Student: The target is the HIT domain-containing protein from Sheuella amnicola.

Target sequence: MFRIREPKFYTHRDLAIKRPSPFIENLESGYINESERAFVIRDKKPRAPIHFLVIPKVRIISILDAPQDLIAEMIQLAKETAAQHGIADSGFRLVINTNPQGLQTVYHLHIHLLGGRQLKAPFW

Starting minibinder: MKYIVEQKGPGGIEVFLELDENFNILKLSYKEWDPFASYYSEKQQKELARDIAEKIAKELRNQ

Predicted starting complex, target first:
């Protein structure tokens, strides 16, 4: 019996891209906040007291595919949402995972907004 | 002779394969490796796991 180890982080993103976006098909809750082209939801498995996702209404696969003005709108929505939830002064983190080695697993662009406690040490 | 494959895949799904000497799938199981797997239904997770497993097996056969 031989073990074949694949790369520690995954590949084959095309298998998820060809399927409908779960942020459209399976969304169970309403929006926390909204702009013209983006919306904010709670993460289903939060890693901080505040853990939201900022997501474009039209499916854009990753940040690499997003128009500049949409990126600006999404970041602005993240800032407004942080302020509305009382974490602008205490601090928050924005994270955009991109492609397999960046740990993107859902191929519908999203920005993580994390805060509400002391966030723990670095990515690496 | 059997092969064992463990592979993290898209959708936050990790597959565990047992393959025969010709890389036919003898057993397949999966688990969530990333919290975003919860955005997929159980049915969708099973479909992703099968797709990942079949892709791996095909690649191993084609080298």
């Amino acid at each position: 019996m031989f073990r074949i180890r694949e790369p520690k982080f995954y590949t084959h993103r095309d298998l998820a891209i060809k399927r409908p976006s779960p942020f459209i098909e399976n969304l169970e809750s309403g929006y926390i906040n909204e702009s013209e082209r983006a919306f904010v939801i709670r993460d289903k498995k939060p890693r901080a007291p505040i853990h939201f996702l900022v997501i474009p209404k039209v499916r854009i696969i990753s940040i690499l595919d997003a128009p500049q003005d949409l990126i600006a709108e999404m970041i602005q929505l993240a800032k407004e949402t942080a302020a509305q939830h009382g974490i602008a002064d205490s601090g928050f983190r924005l994270v955009i995972n991109t492609n397999p080695q960046g740990l993107q697993t859902v191929y519908h662009l999203h920005i993580h907004l994390l805060g509400g406690r002391q966030l723990k040490a670095p990515f690496w | 002779m059997k092969y064992i494959v463990e592979q993290k895949g898209p959708g936050g799904i990790e597959v565990f394969l047992e393959l025969d000497e010709n890389f036919n799938i003898l057993k397949l199981s999966y688990k969530e490796w990333d919290p975003f797997a919860s955005y997929y239904s159980e049915k969708q997770q099973k479909e992703l796991a099968r797709d990942i497993a079949e892709k791996i097996a095909k690649e191993l056969r084609n080298q």

Tutor: All the structures and binding outcomes we discuss are computed predictions, not measurements.

Student: What does Tyr3Asp do in the binder's first strand?

Tutor: Predicted binding is weaker. Tyr3 rests against the target's Phe2 and Ile4, and the mutant cannot be placed reliably. In this sequence context, the ring may help hold the strand down. The starting sequence remains the working design.

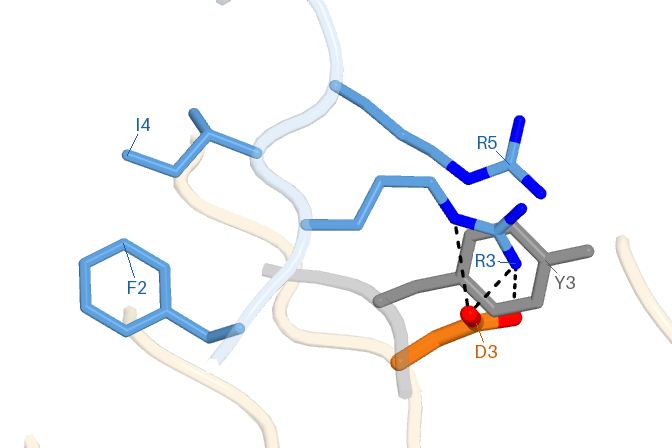
Tyr3Asp near target Phe2, Arg3, Ile4 and Arg5, with the old side chain gray, the new one orange and target residues blue. These views use one predicted model apiece and draw its polar contacts as dashes; the text goes by what most predictions agree on, which may be fewer bonds.

Student: And Leu48Val, in the second helix?

Tutor: Computed binding drops sharply, so Leu48 stays. It lies against the target's Arg19, while the mutant has no dependable binding position. Valine is shorter and less suited to helices, and either could be the cause.

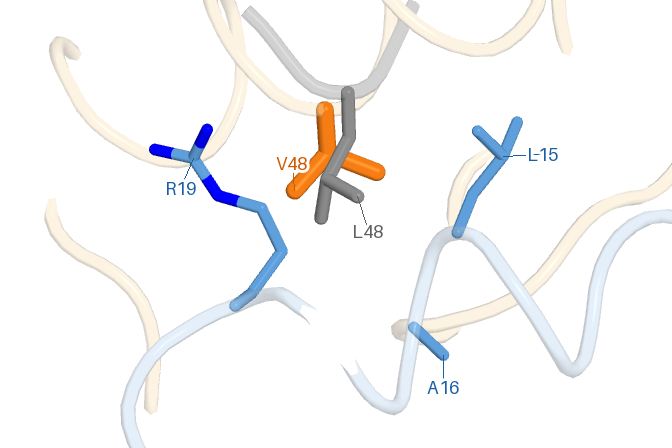
Leu48Val beside target Leu15, Ala16 and Arg19.

Student: What about two loop substitutions, Asp34Glu and Tyr40Phe?

Tutor: Predicted binding hardly changes, and neither is kept. Asp34 hydrogen-bonds to the target's Thr105, whereas Glu34 only grazes target Lys45. Phe40 preserves the tyrosine's contact with target Pro22 and also reaches Arg19. Gains and losses may cancel.

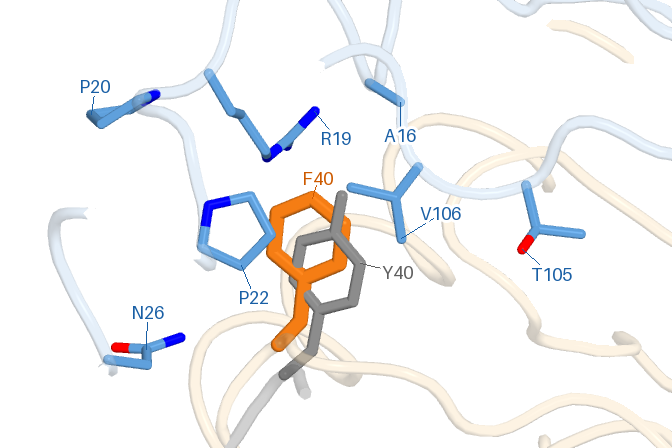
Tyr40Phe with target Arg19, Pro20 and Pro22.

Student: How does Phe23Leu, in a binder loop, fare?

Tutor: It is predicted to be harmless, but no help, and is left out. The phenylalanine just brushes the target's Ile4 and the leucine makes no lasting contact, so little seems to be at stake.

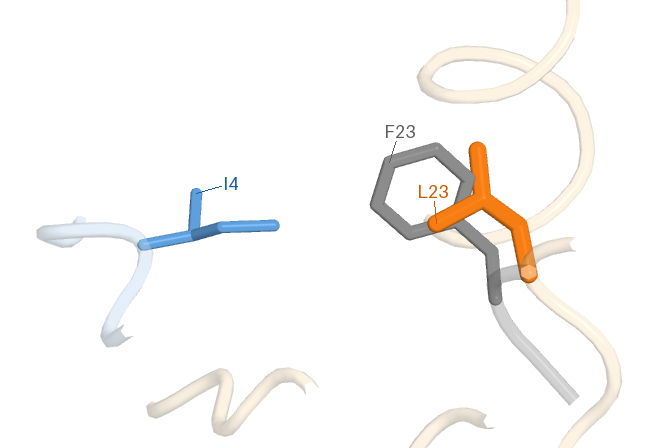
Phe23Leu near target Ile4.

Student: And Ser41Thr, between the helices?

Tutor: Computed binding stays about level, so Ser41 remains. Both small polar residues merely skim the target's Asn26, and the added methyl group apparently finds nothing useful to do.

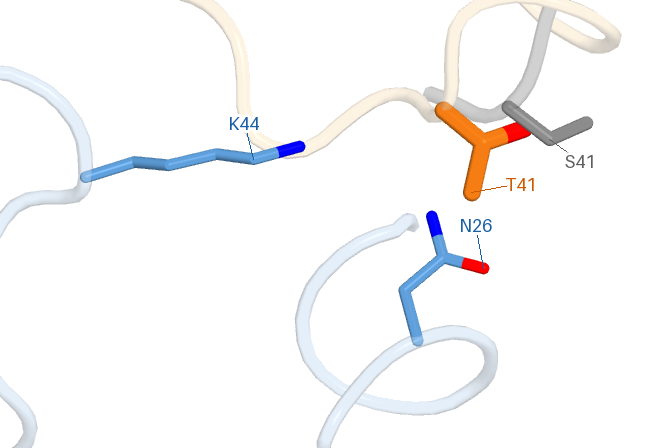
Ser41Thr with target Asn26 and Lys44.

Student: Suppose we combine Pro10Gly and Gln44Glu?

Tutor: The calculation strongly disfavors the pair, and we drop it. Pro10, ending the first strand, nestles among the target's Tyr10, His12, Arg13 and Ala16. Gln44, in the second helix, hydrogen-bonds to target Glu25 and Asn26. The mutant's placement is uncertain. Glycine removes a rigid ring, and glutamate could repel Glu25, but we cannot apportion the blame.

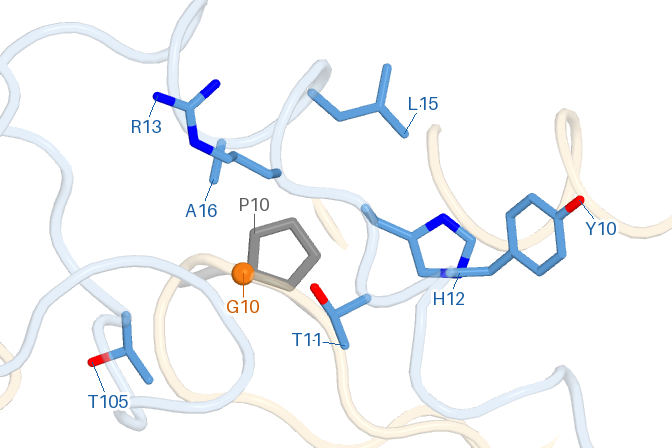
Pro10Gly among target Tyr10, His12, Arg13 and Ala16.

Student: What happens with Ile4Lys and Phe36Glu?

Tutor: Predicted binding is stronger, and this becomes the working design. Phe36, in the first helix, sits against the target's Phe23, Leu53, Val106, His110 and His112. Glu36 still touches Val106 and now hydrogen-bonds to Thr105, His110 and His112, so a carboxylate may satisfy polar groups that the ring only covered. In the first strand, Lys4 loses side-chain contact with target Arg3 but retains the backbone hydrogen bonds to Phe2 and Ile4. Neither substitution can be credited alone.

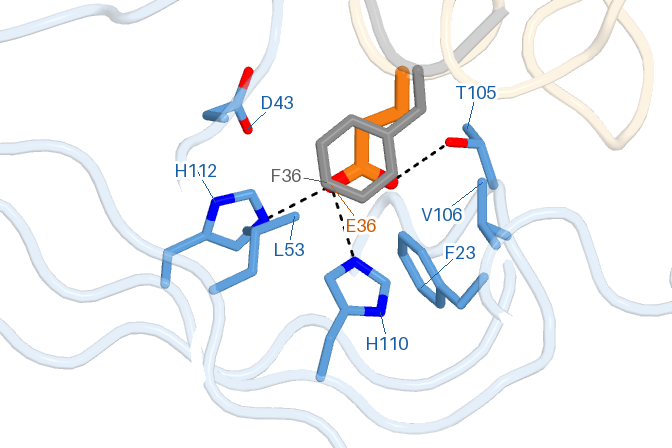
Phe36Glu with target Thr105, Val106, His110 and His112.

Student: From there, what do Pro10Asn and Glu32Asp do?

Tutor: By the model, this mutant is much less likely to bind, and it is discarded. Pro10 touches the target's His12, and Glu32, in the third strand, forms a salt bridge with target Lys45. No trustworthy arrangement emerges for the mutant. Both losses involving Pro10 suggest that its ring matters, though each includes another substitution.

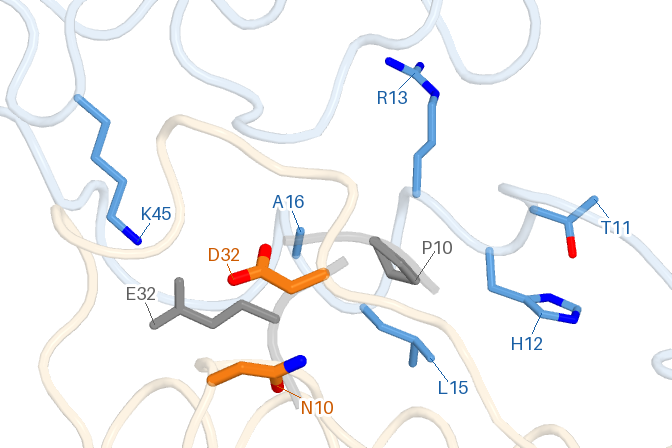
Pro10Asn and Glu32Asp overlaid on the earlier design's pose, near target His12 and Lys45.

Student: What about Gly12Lys, at the start of the second strand?

Tutor: It is predicted to be very harmful, so Gly12 stays. The glycine has only glancing contact with the target's Thr105, and the mutant cannot be positioned with confidence. Perhaps lysine crowds the site, or the nearby turn needs glycine's backbone freedom.

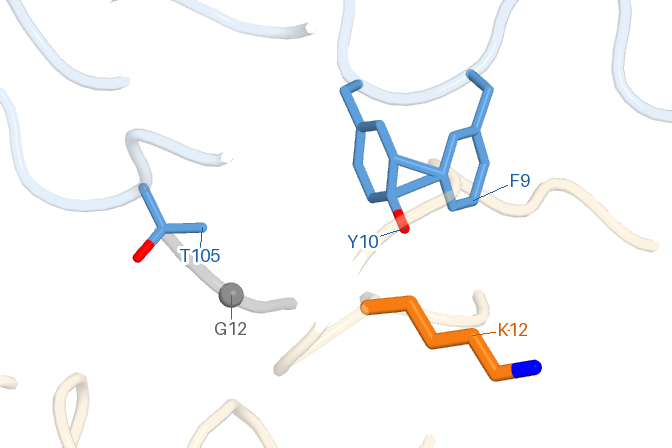
Gly12Lys overlaid on the earlier design's pose, near target Phe9, Tyr10 and Thr105.

Student: And Glu32Asp by itself?

Tutor: Computed binding goes down, and we keep Glu32. The salt bridge to the target's Lys45 disappears, probably because aspartate has the charge but not the reach. The loss is smaller than with the earlier pair, suggesting that Pro10Asn does harm of its own.

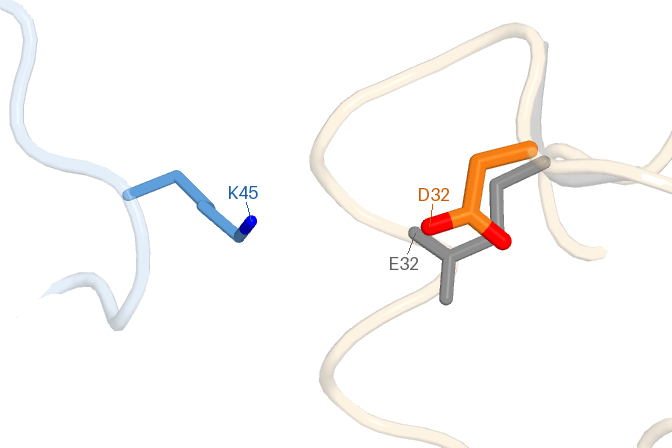
Glu32Asp near target Lys45.

Student: How do Tyr39Phe and Lys55Gln fare together?

Tutor: The calculation favors them, and both join the working design. In the first helix, Phe39 still contacts the target's Pro22, Phe23, Asp43, Lys44 and Leu53. It gives up the tyrosine's hydrogen bond to Asp43 and contact with Val106, but gains Ile41. This largely nonpolar pocket may prefer a plain ring. Gln55, in the second helix, lies against target His12 and Leu15 as lysine did. Either could be responsible. The binder's Glu32 also loses its salt bridge here, so that bridge seems dispensable in this setting.

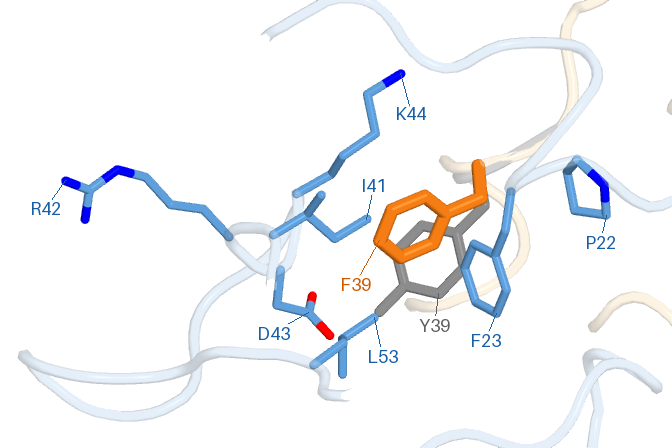
Tyr39Phe among target Pro22, Phe23, Ile41, Asp43, Lys44 and Leu53.

Student: What about Met1Gly with Glu36Asp?

Tutor: Predicted binding is much the same, and neither is adopted. Either residue at the binder's tip scarcely meets the target. Asp36 retains the hydrogen bond to target His110 but loses those to Thr105 and His112. Backbone pairing at binder Lys2 and the Glu32 salt bridge return, which may compensate.

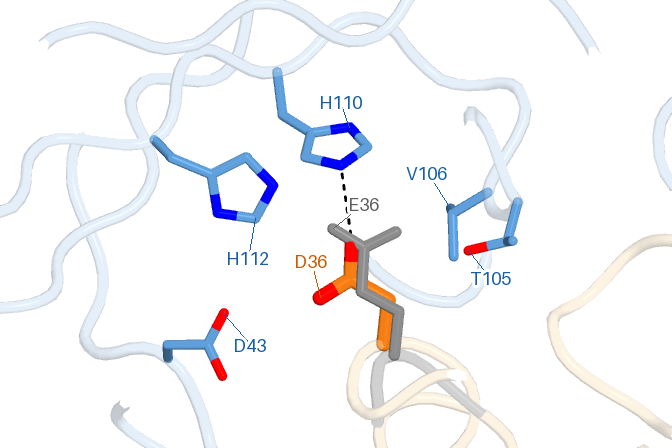
Glu36Asp with target Asp43, Thr105, His110 and His112.

Student: And Gly9Val, in the first strand?

Tutor: Computed binding falls steeply, so Gly9 remains. Glycine grazes the target's Thr11, and valine grazes Phe9 instead. Elsewhere, binder Trp33 loses target Thr105 and binder Asp51 loses Leu15, while other contacts form. A branched side chain may distort the approach to the turn, though the contacts give no clear explanation.

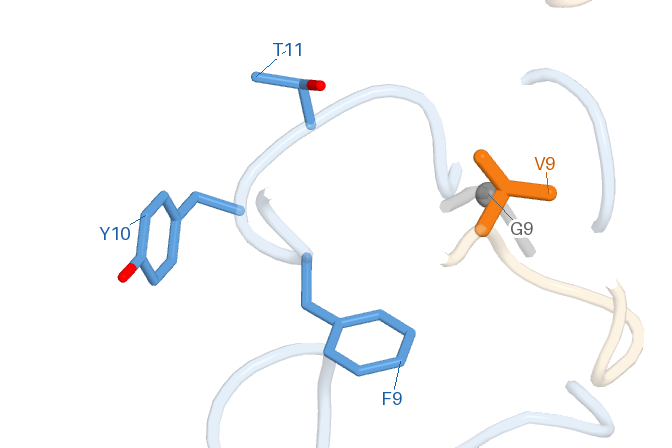
Gly9Val beside target Phe9, Tyr10 and Thr11.

Student: What does Tyr3Asp do in the current working design?

Tutor: This time predicted binding is stronger, and the substitution is carried forward. Tyr3 here touches only the target's Phe2, whereas Asp3 forms salt bridges with its Arg3 and Arg5. Binder Lys2 also gains a backbone hydrogen bond to target Met1. The acid appears to suit those arginines once the surrounding sequence allows it. Neighboring Lys4 might be the difference from the first attempt, but positions 36, 39 and 55 have changed too.

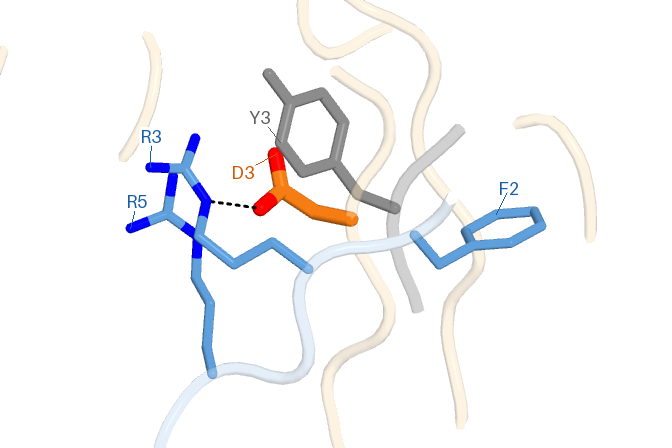
Tyr3Asp with target Phe2, Arg3 and Arg5.

Student: What comes of Glu18Tyr and Tyr40Val?

Tutor: Predicted binding is far weaker, and both are dropped. Position 18, in the second strand, still touches the target's Phe2, and position 40 still touches Pro22, so these contacts do not explain it. Binder Lys2 loses its backbone bond to target Met1, and binder Pro10 leaves Tyr10. Position 40 may need a ring, since phenylalanine was tolerated, but Tyr18 could equally be at fault.

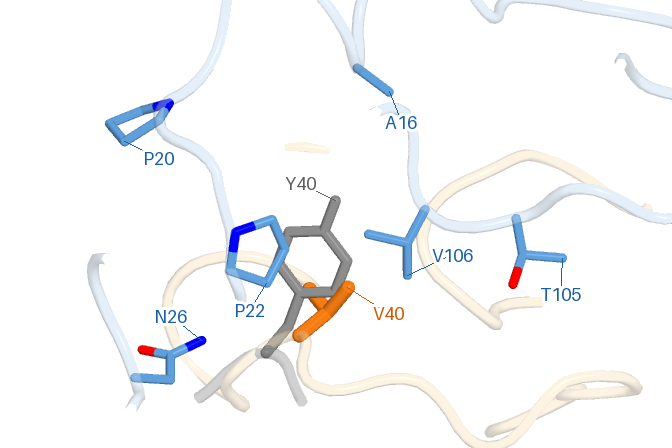
Tyr40Val near target Pro20, Pro22 and Asn26.

Student: And Gln55Arg with Leu60Phe, both in the second helix?

Tutor: The model sees no real difference in binding, so the working design stands. Arg55 keeps contact with the target's His12 and Leu15 and adds a salt bridge to Asp14, while Phe60 leans on target Arg5 as leucine did. An extra salt bridge need not pay off, perhaps because water competes for the charges.

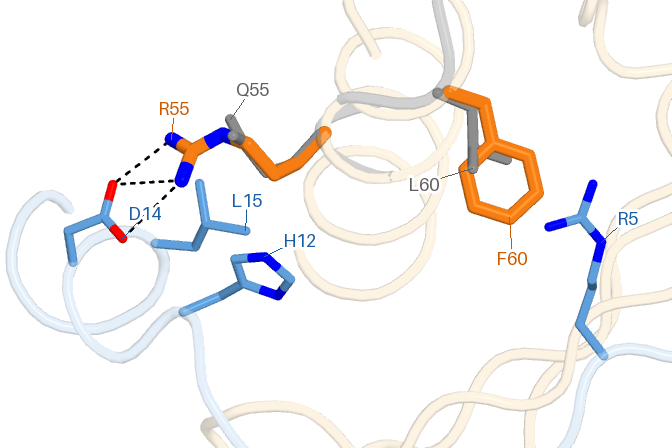
Gln55Arg and Leu60Phe with target Arg5, His12, Asp14 and Leu15.

Student: Which design is best overall?

Tutor: The one carrying Tyr3Asp, Ile4Lys, Phe36Glu, Tyr39Phe and Lys55Gln. Its predicted binding is far stronger than at the start, and its interface is modelled with confidence.

Final sequence: MKDKVEQKGPGGIEVFLELDENFNILKLSYKEWDPEASFYSEKQQKELARDIAEQIAKELRNQ

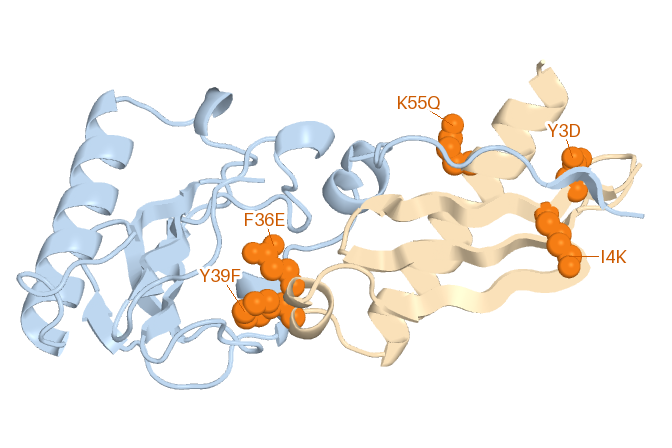
The final complex, with the target pale blue, the binder pale orange and side chains that differ from the start as orange spheres.

Student: So what does this target want from a binder?

Tutor: The predictions favor a first strand that pairs with the target's N-terminal backbone. In the best design, binder Lys2 and Lys4 bond to target Met1, Arg3 and Arg5, a shifted pairing compared with the start. An acid at position 3 suits those arginines, though only in the later background.

They also favor an acid at binder position 36 facing target Thr105, His110 and His112, and a nonpolar ring at 39 beside Pro22, Phe23 and Leu53, although each arrived with a partner substitution. Binder Trp33 and Asp34 engage target Thr105. Along the second helix, Leu48 and Ile52 provide nonpolar contact with target Ala16 and Leu15, while Glu47 and Asp51 pair with Arg19.

The calculations argue against bulk at binder Gly9 or Gly12, against shortening Leu48 or Glu32, and probably against replacing Pro10. Combining Tyr18 with Val40 is also disfavored. Binder positions 23 and 41 accept conservative changes with little predicted effect.